# Designing a minibinder against a radical SAM protein

The target is a Radical SAM core domain-containing protein.

Target sequence: MKTSSKSPVEELSLSKESPAYMRTSLAAAMTMKKMSGRFYRDTELYCVNLLLTYDDGCHAKCAYCGLSGSRETETEWTDNSFIRVDWPIYSLDEIKTALVDGTCPHVERVCISMITLGRARDDCITVVEELRKVIPRISILITPTIINREWLQRAKDAGADMVGIAVDAATPELFDELRGNGVRGPHKWDKYWKTIHEAVEVFGEENVGIHLIVGIGETEQEILKTIQQAQSLGADTHLFSFFPEEGSDMESLPQPPLGGYRRVQLGRYIINYGHGSFSEMTFNEQGQLTDFGVESSLYDRLVDAGDAFMTSGCRGETMENACNRPFGNCTPYQASIGHWRNFPIQPNEDDIKKIREQLNDYSLTYEVDDFYIEDD

Starting binder: MKKEKITKEELMELFKKGEFEKLFKAIEELIKEYKLKDAQKIFKNSNLLFTEEYLEKFLEKLEEEIKKKEE

Co-folded model of the target and the binder:
Amino acid sequence: MKTSSKSPVEELSLSKESPAYMRTSLAAAMTMKKMSGRFYRDTELYCVNLLLTYDDGCHAKCAYCGLSGSRETETEWTDNSFIRVDWPIYSLDEIKTALVDGTCPHVERVCISMITLGRARDDCITVVEELRKVIPRISILITPTIINREWLQRAKDAGADMVGIAVDAATPELFDELRGNGVRGPHKWDKYWKTIHEAVEVFGEENVGIHLIVGIGETEQEILKTIQQAQSLGADTHLFSFFPEEGSDMESLPQPPLGGYRRVQLGRYIINYGHGSFSEMTFNEQGQLTDFGVESSLYDRLVDAGDAFMTSGCRGETMENACNRPFGNCTPYQASIGHWRNFPIQPNEDDIKKIREQLNDYSLTYEVDDFYIEDD
Amino acid sequence: MKKEKITKEELMELFKKGEFEKLFKAIEELIKEYKLKDAQKIFKNSNLLFTEEYLEKFLEKLEEEIKKKEE
Repeated sequence: MKTSSKSPVEELSLSKESPAYMRTSLAAAMTMKKMSGRFYRDTELYCVNLLLTYDDGCHAKCAYCGLSGSRETETEWTDNSFIRVDWPIYSLDEIKTALVDGTCPHVERVCISMITLGRARDDCITVVEELRKVIPRISILITPTIINREWLQRAKDAGADMVGIAVDAATPELFDELRGNGVRGPHKWDKYWKTIHEAVEVFGEENVGIHLIVGIGETEQEILKTIQQAQSLGADTHLFSFFPEEGSDMESLPQPPLGGYRRVQLGRYIINYGHGSFSEMTFNEQGQLTDFGVESSLYDRLVDAGDAFMTSGCRGETMENACNRPFGNCTPYQASIGHWRNFPIQPNEDDIKKIREQLNDYSLTYEVDDFYIEDD
Repeated sequence: MKKEKITKEELMELFKKGEFEKLFKAIEELIKEYKLKDAQKIFKNSNLLFTEEYLEKFLEKLEEEIKKKEE
């Protein structure tokens, strides 16, 4: 047979779309040994994070997401060398192989994130069915806009055991502004909350979590109220710290202050683990949490234990949180100076000392003032 | 006596050993010494410096900018 005169373009013309292909987080790619790297303080990722991918992309227009397609920068450094890593694409077969061939034997869970595109409904189910063949714990991070209760039952029957719902914005007004009519997007607050209720009915109370982003326009009071509302429905909350994405509508908004983030983390823990409630908390005029509504001895024990400041997420077999996010919701530089937003591992005594200082810091800004370069 | 400048190879070795505080402190000192403001912005804000490929690319560019400043 004649060796190839076929153009490389013809061999590359095939689309790399789900369900045959999936995007993986950078941390997952490192964990599967598809990229060489090292997590800060020798952390490991116990959950492979996957995202459905299509040439048409996500049809949602959320303000905090980057623009689909290209990003433009003003400097040679960012344009040529250090663009943000897209979630790299691998075939589903490659991912399945990595999960069973001894490459990452510590991984206990896979999480499949949907996007807002009609095809994602059936393709998510297909991916769950295929991954169930190689791993027993499968989370789905769903987009309520394109699914219903019948679909939730299908996903559970296919093998998904836990569900995440990215509410992201803490109030209906902010949700509409950033994800709904304010951006001409399709998402509706009421649909999301109906779906949370239905997910709890289908999957059970200990198997549903909402995602909330701290620092996109809400107060500590507003987000803690919503955390309580989710808890009342039987859903846990998983926190993310806002990070401004270059090219997004919110690229100029700063990261939230650490003090506020720590207070929301502890407040979430108090609510989600039954130590207290939102109605017992006291807030100042700026909406910052000033009294957690628990006895000082309990406050001190919770802070010293450090669990409240760890990443929350879907459980594994041997650990409470498999989706621990080793990058800590911050840059590597920020991690190296003690500014992990979520701790992917148990905080040590030095971490707790810093956390106590942060809890008492009511600054409204986040500054990383680590060194100064003088002008010439 | 002129103080020897830490090399890219030495910085990559710190990375491979997981000595991130020492690595980033050494990078900070180079950025400060040579007044590399573009490198500072990237260094402080990049999400990519946990991978070997991107750290090596950053350090190669850093060496190029230092060489330009020394000329």

All structures and effects on binding described here come from computed models of the complex, not from measurements.

## The target's S36–Y40 loop and nearby aromatics

What does E52Q, in the binder's fourth helix, do to binding?

Result: Nothing notable; predicted binding holds steady. Glutamine keeps the backbone pairing and packing with target S36 but gives up glutamate's additional hydrogen bond to it. Elsewhere, binder Q40 gains a hydrogen bond to the backbone of target F371. The starting design remains the reference, the best so far, on which each variant is built.

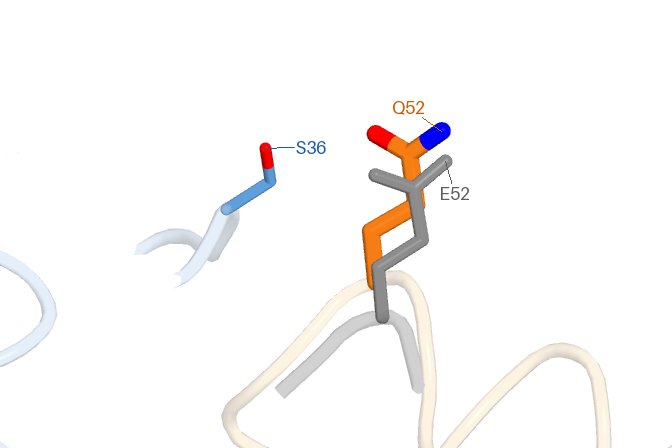
E52Q beside target S36, with the old side chain gray, the new one orange and the target's residues blue. These views use one predicted model apiece and draw its polar contacts as dashes; the text counts only contacts that most of the models share.

Does F20Y/E28I, in the second helix, make this a better binder?

Result: No, a worse one, by prediction. Y20 adds a hydrogen bond to the backbone of target R38, but binder F15 and K16 lose their hold on that arginine. I28 still lies against target Y333 and F371, yet cannot hydrogen-bond to Y333 as glutamate does. Either substitution could be responsible, and neither is kept.

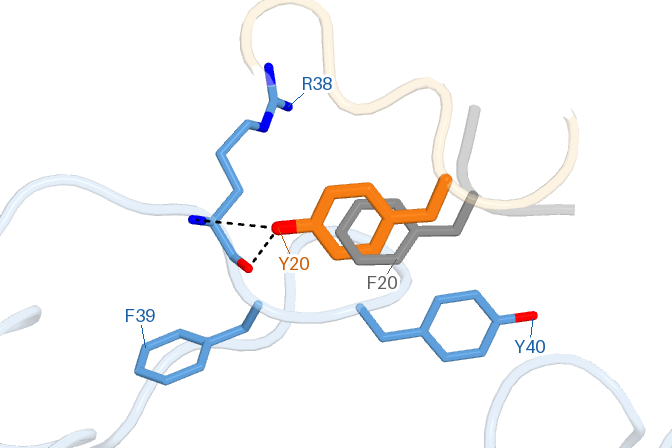
F20Y beside target R38, F39 and Y40.

Is F20Y/E28W/T51M a gain-of-affinity combination?

Result: No, it reduces predicted affinity. Y20 again bonds to the backbone of target R38, and position 28 again loses its hydrogen bond to target Y333. In the loop before the binder's fourth helix, M51 keeps target M30 but trades L26 for M35. The substitutions at 20 and 28 are plausible culprits, though nothing isolates them. The reference stands.

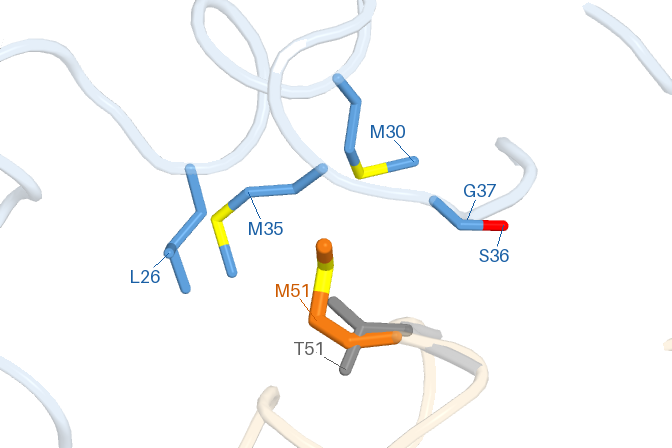
T51M among target L26, M30 and M35.

What does E21Y, in the second helix, do to binding?

Result: It weakens modelled binding and is dropped. Glutamate hydrogen-bonds to target Y40 and rests against it, whereas tyrosine finds no stable partner, suggesting that the polar contact is useful. Binder K61 and E65 also lose contact with target E76 and W77, respectively.

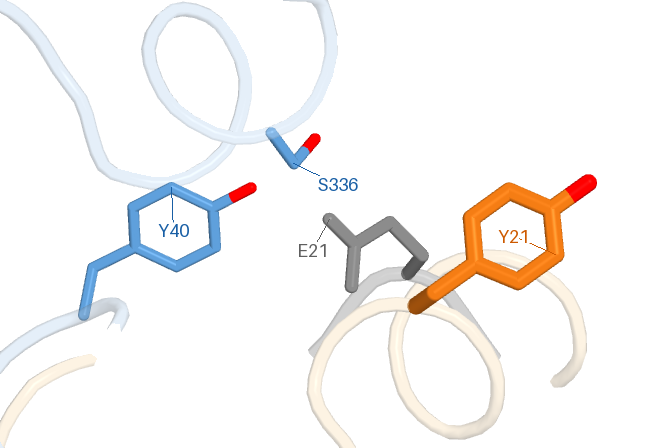
E21Y near target Y40 and S336.

## Around target W77, P332 and R38

Does E21L/I42M make this a better binder?

Result: No, it is predicted to be worse. Leucine cannot supply the hydrogen bond to target Y40, and M42, in the third helix, loses isoleucine's packing against target W77. The loss at Y40 echoes E21Y, although either substitution may contribute. Both are discarded.

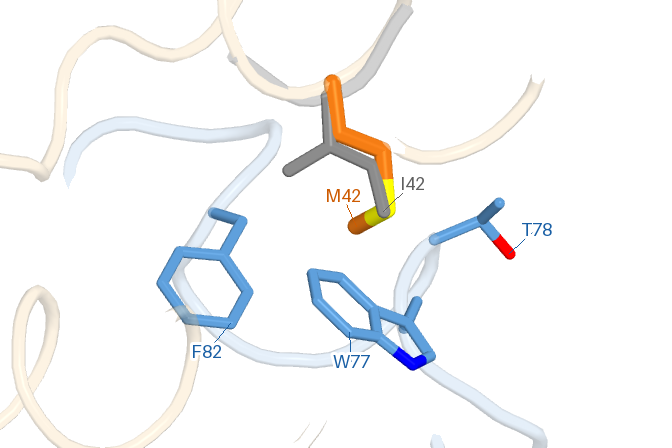
I42M near target W77, T78 and F82.

Is G18D/I42E/F50E a gain-of-affinity combination?

Result: No, computed affinity falls. Binder loop residue D18 forms a salt bridge with target R38 but also approaches the like-charged target D42. Binder E42 lets go of target W77. E50, also in a loop, preserves backbone pairing with R38, yet loses target Y40 and puts a charge against target L26, F327 and P332, probably a poor match for that nonpolar surface. The binder shifts position, and the variant is set aside.

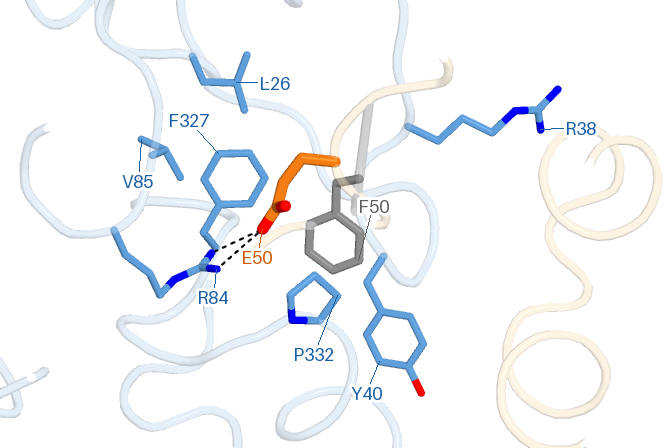
F50E among target L26, R38, Y40, F327 and P332.

What does N45M/S46L/N47F, where the third helix runs into a loop, do to binding?

Result: It weakens predicted binding. The original polar residues only graze the target. M45 now meets target F243, and F47 settles against target F243, F327, C330 and T331, while L46 stays peripheral and binder L48 loses target F82. With so much packing added, the contacts do not explain the decline. The reference is unchanged.

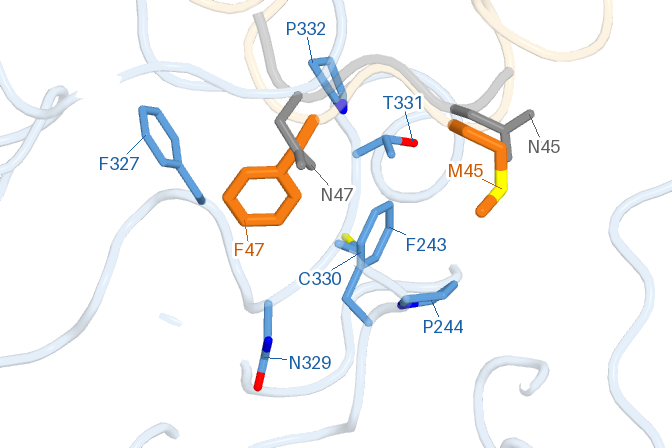
N47F and N45M near target F243, F327, C330 and T331.

Does D38Y, in the third helix, make this a better binder?

Result: No, it is about the same in the model. Aspartate rests on target W77, while tyrosine merely brushes target E74. Binder K57 picks up contact with W77 as binder E65 loses it, so the changes may roughly cancel. D38 stays.

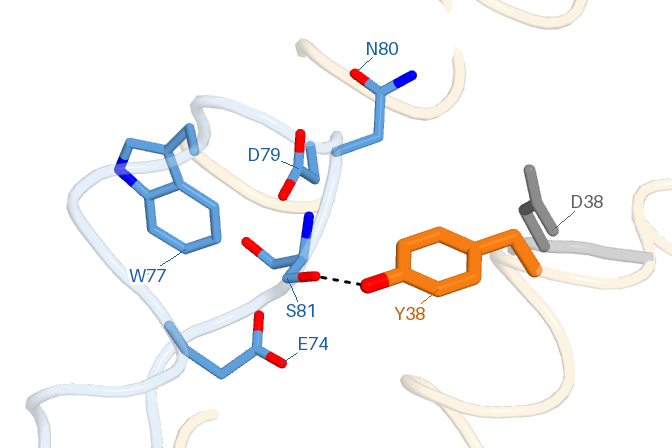
D38Y near target E74 and W77.

Is F20K/K35L/E53V a gain-of-affinity combination?

Result: No, predicted affinity drops sharply. The variant cannot be placed reliably on the target, so its contacts are unknown. In the reference, F20 lies against target R38 and Y40, loop residue K35 touches target I373 and forms a salt bridge with target D376, and E53, in the fourth helix, hardly engages. A positive charge beside R38 and a missing salt bridge could each hurt, but this is inference. None is retained.

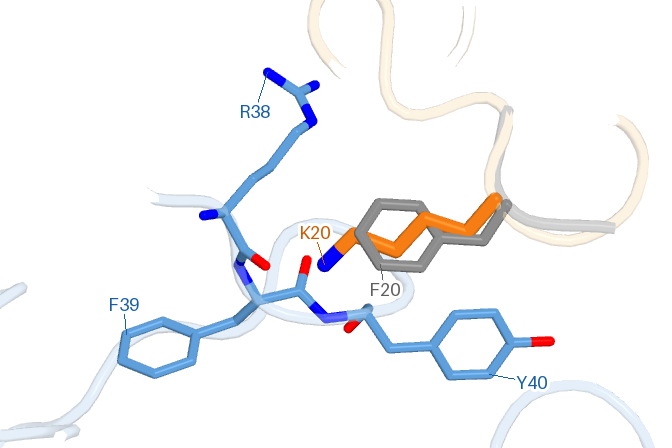
F20K laid onto the reference's pose, beside target R38, F39 and Y40.

## Target V368, the S36–Y40 loop and the methionine patch

What does K44V, in the third helix, do to binding?

Result: It strengthens predicted binding. Valine preserves the backbone hydrogen bond to target T331 and the packing against target Y333. Where lysine hydrogen-bonds to the backbone of target V368, valine packs against that residue, and binder Q40 gains a bond to the backbone of target F371. A compact hydrophobic side chain seems to suit these neighbours better than a long charged one. This variant becomes the reference.

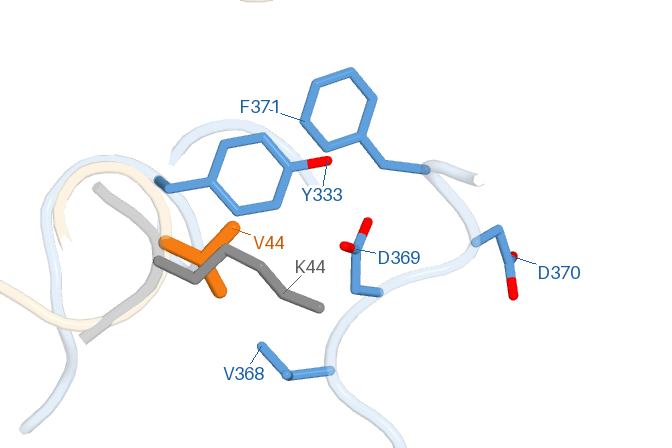
K44V beside target Y333, V368 and F371.

Does F50Y/E52D make this a better binder?

Result: Yes, by prediction it does. Y50 keeps backbone pairing with target R38 and ring contacts with target Y40, F327 and P332, and also reaches target M30. The shorter D52 retains glutamate's interactions with target S36 and adds a hydrogen bond to the backbone of target G37. These conservative substitutions appear to refine an existing fit. Their contributions cannot be separated, and both join K44V in the reference.

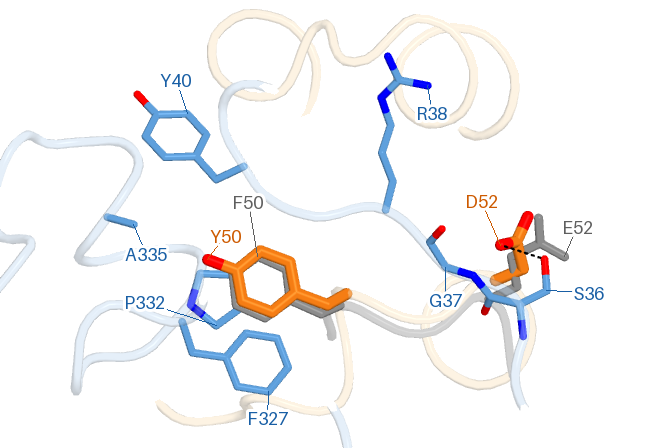
F50Y and E52D beside target S36, G37, R38, Y40, F327 and P332.

Is I31L/T51L/E65M a gain-of-affinity combination?

Result: Yes, computed affinity improves. L51 covers target M35 as well as L26 and M30, a nonpolar patch that plausibly prefers leucine to threonine. L31, in the second helix, keeps target F371 but loses I373, and position 65, in the fourth helix, has no lasting contact before or after. Binder N47 also gains a hydrogen bond to the backbone of target R84. L51 is a tempting explanation, but it is not tested alone. All three enter the reference.

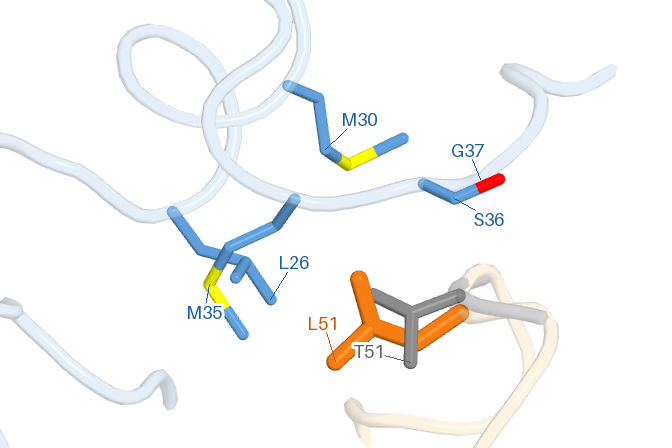
T51L among target L26, M30 and M35.

What does F15N/E21Q/L51A do to binding?

Result: It is expected to weaken binding. N15, in the first helix, gives up phenylalanine's packing against target G37 and R38, and A51 reaches only target L26, leaving M30 and M35. Q21 still hydrogen-bonds to target Y40 and adds a bond to the backbone of target S336, so lost packing at 15 and 51 seems the likelier cause. The variant is not adopted.

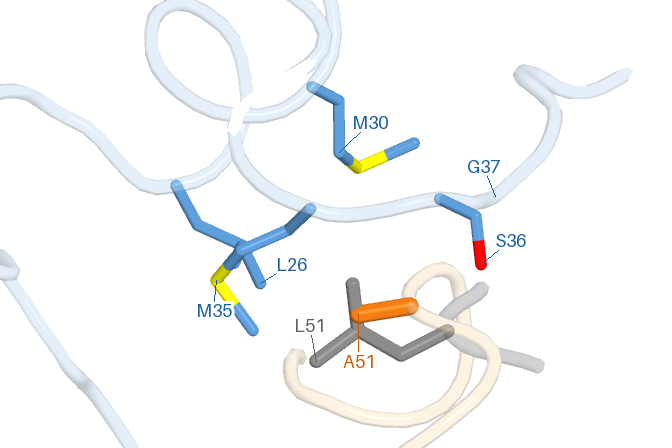
L51A among target L26, M30 and M35.

## The binder's second helix

Does F20V make this a better binder?

Result: No, it is predicted to be much the same. Valine keeps target Y40 but no longer reaches R38 or F39. Binder F15 gains a backbone hydrogen bond to R38, while binder F15 and D52 lose contact with target G37. A ring at position 20 therefore seems dispensable in this background, though the reference keeps F20.

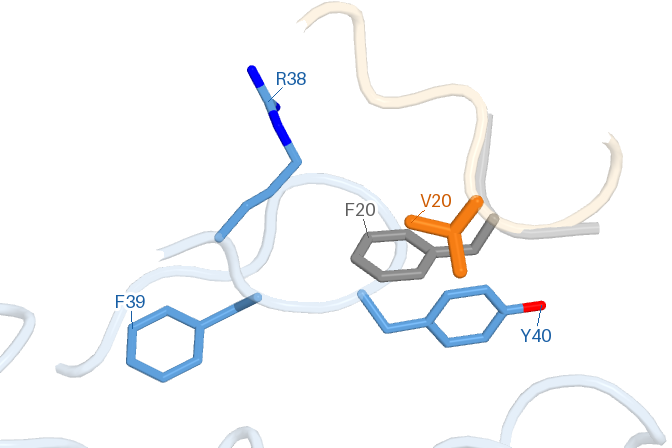
F20V beside target R38, F39 and Y40.

Is E28V a gain-of-affinity substitution?

Result: No, modelled affinity is essentially unchanged. In this reference, E28 no longer hydrogen-bonds to target Y333 and simply leans on target F371, which valine can also do. That may explain why replacing it is tolerated here, although the earlier variants at this position also carry F20Y. E28 stays.

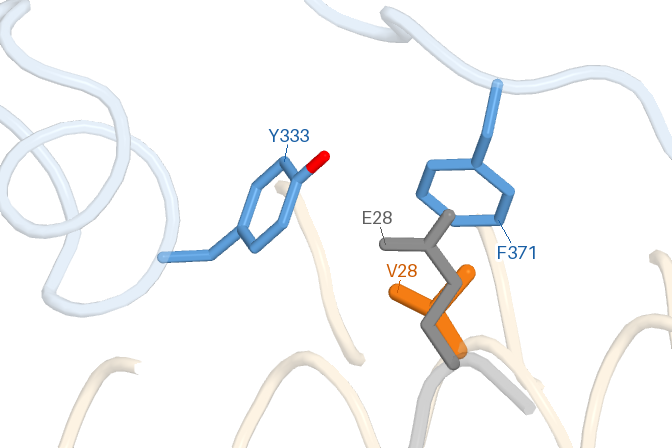
E28V beside target Y333 and F371.

## The whole interface

The best design carries I31L/K44V/F50Y/T51L/E52D/E65M. It is predicted to bind far better than the starting design, and its interface is modelled with confidence.

Final binder: MKKEKITKEELMELFKKGEFEKLFKAIEELLKEYKLKDAQKIFVNSNLLYLDEYLEKFLEKLEEMIKKKEE

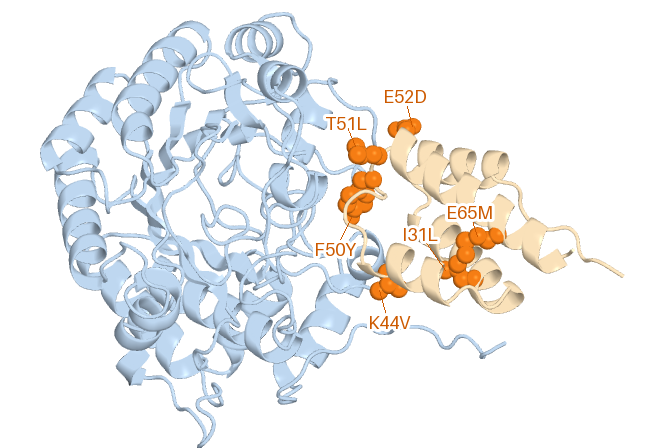
The final complex, with the target pale blue, the binder pale orange and the side chains that differ from the start as orange spheres.

The predictions favor a binder whose residues 50 and 52 pair with the backbone of target R38 and S36. They favor an aromatic ring at 50 against target Y40, F327 and P332, leucine at 51 across target L26, M30 and M35, and aspartate at 52, although these choices are supported only in combinations. The clearest single gain is valine at 44, against target Y333 and V368.

Around this core, the favored design keeps F15 on target G37 and R38, F24 on target P332 and Y333, and a side chain at 21 that hydrogen-bonds to target Y40. Binder L31, Q40 and F43 gather around target F371, while binder K35 and K37 meet the target's acidic tail. Binder positions 20 and 28 each tolerate valine.

The predictions argue against losing the hydrogen bond to target Y40. With less certainty, because the substitutions come in groups, they also disfavor charge at binder positions 20 or 50, removing the lysine at 35, shrinking 15 and 51, and filling 45–47 with bulky hydrophobic side chains.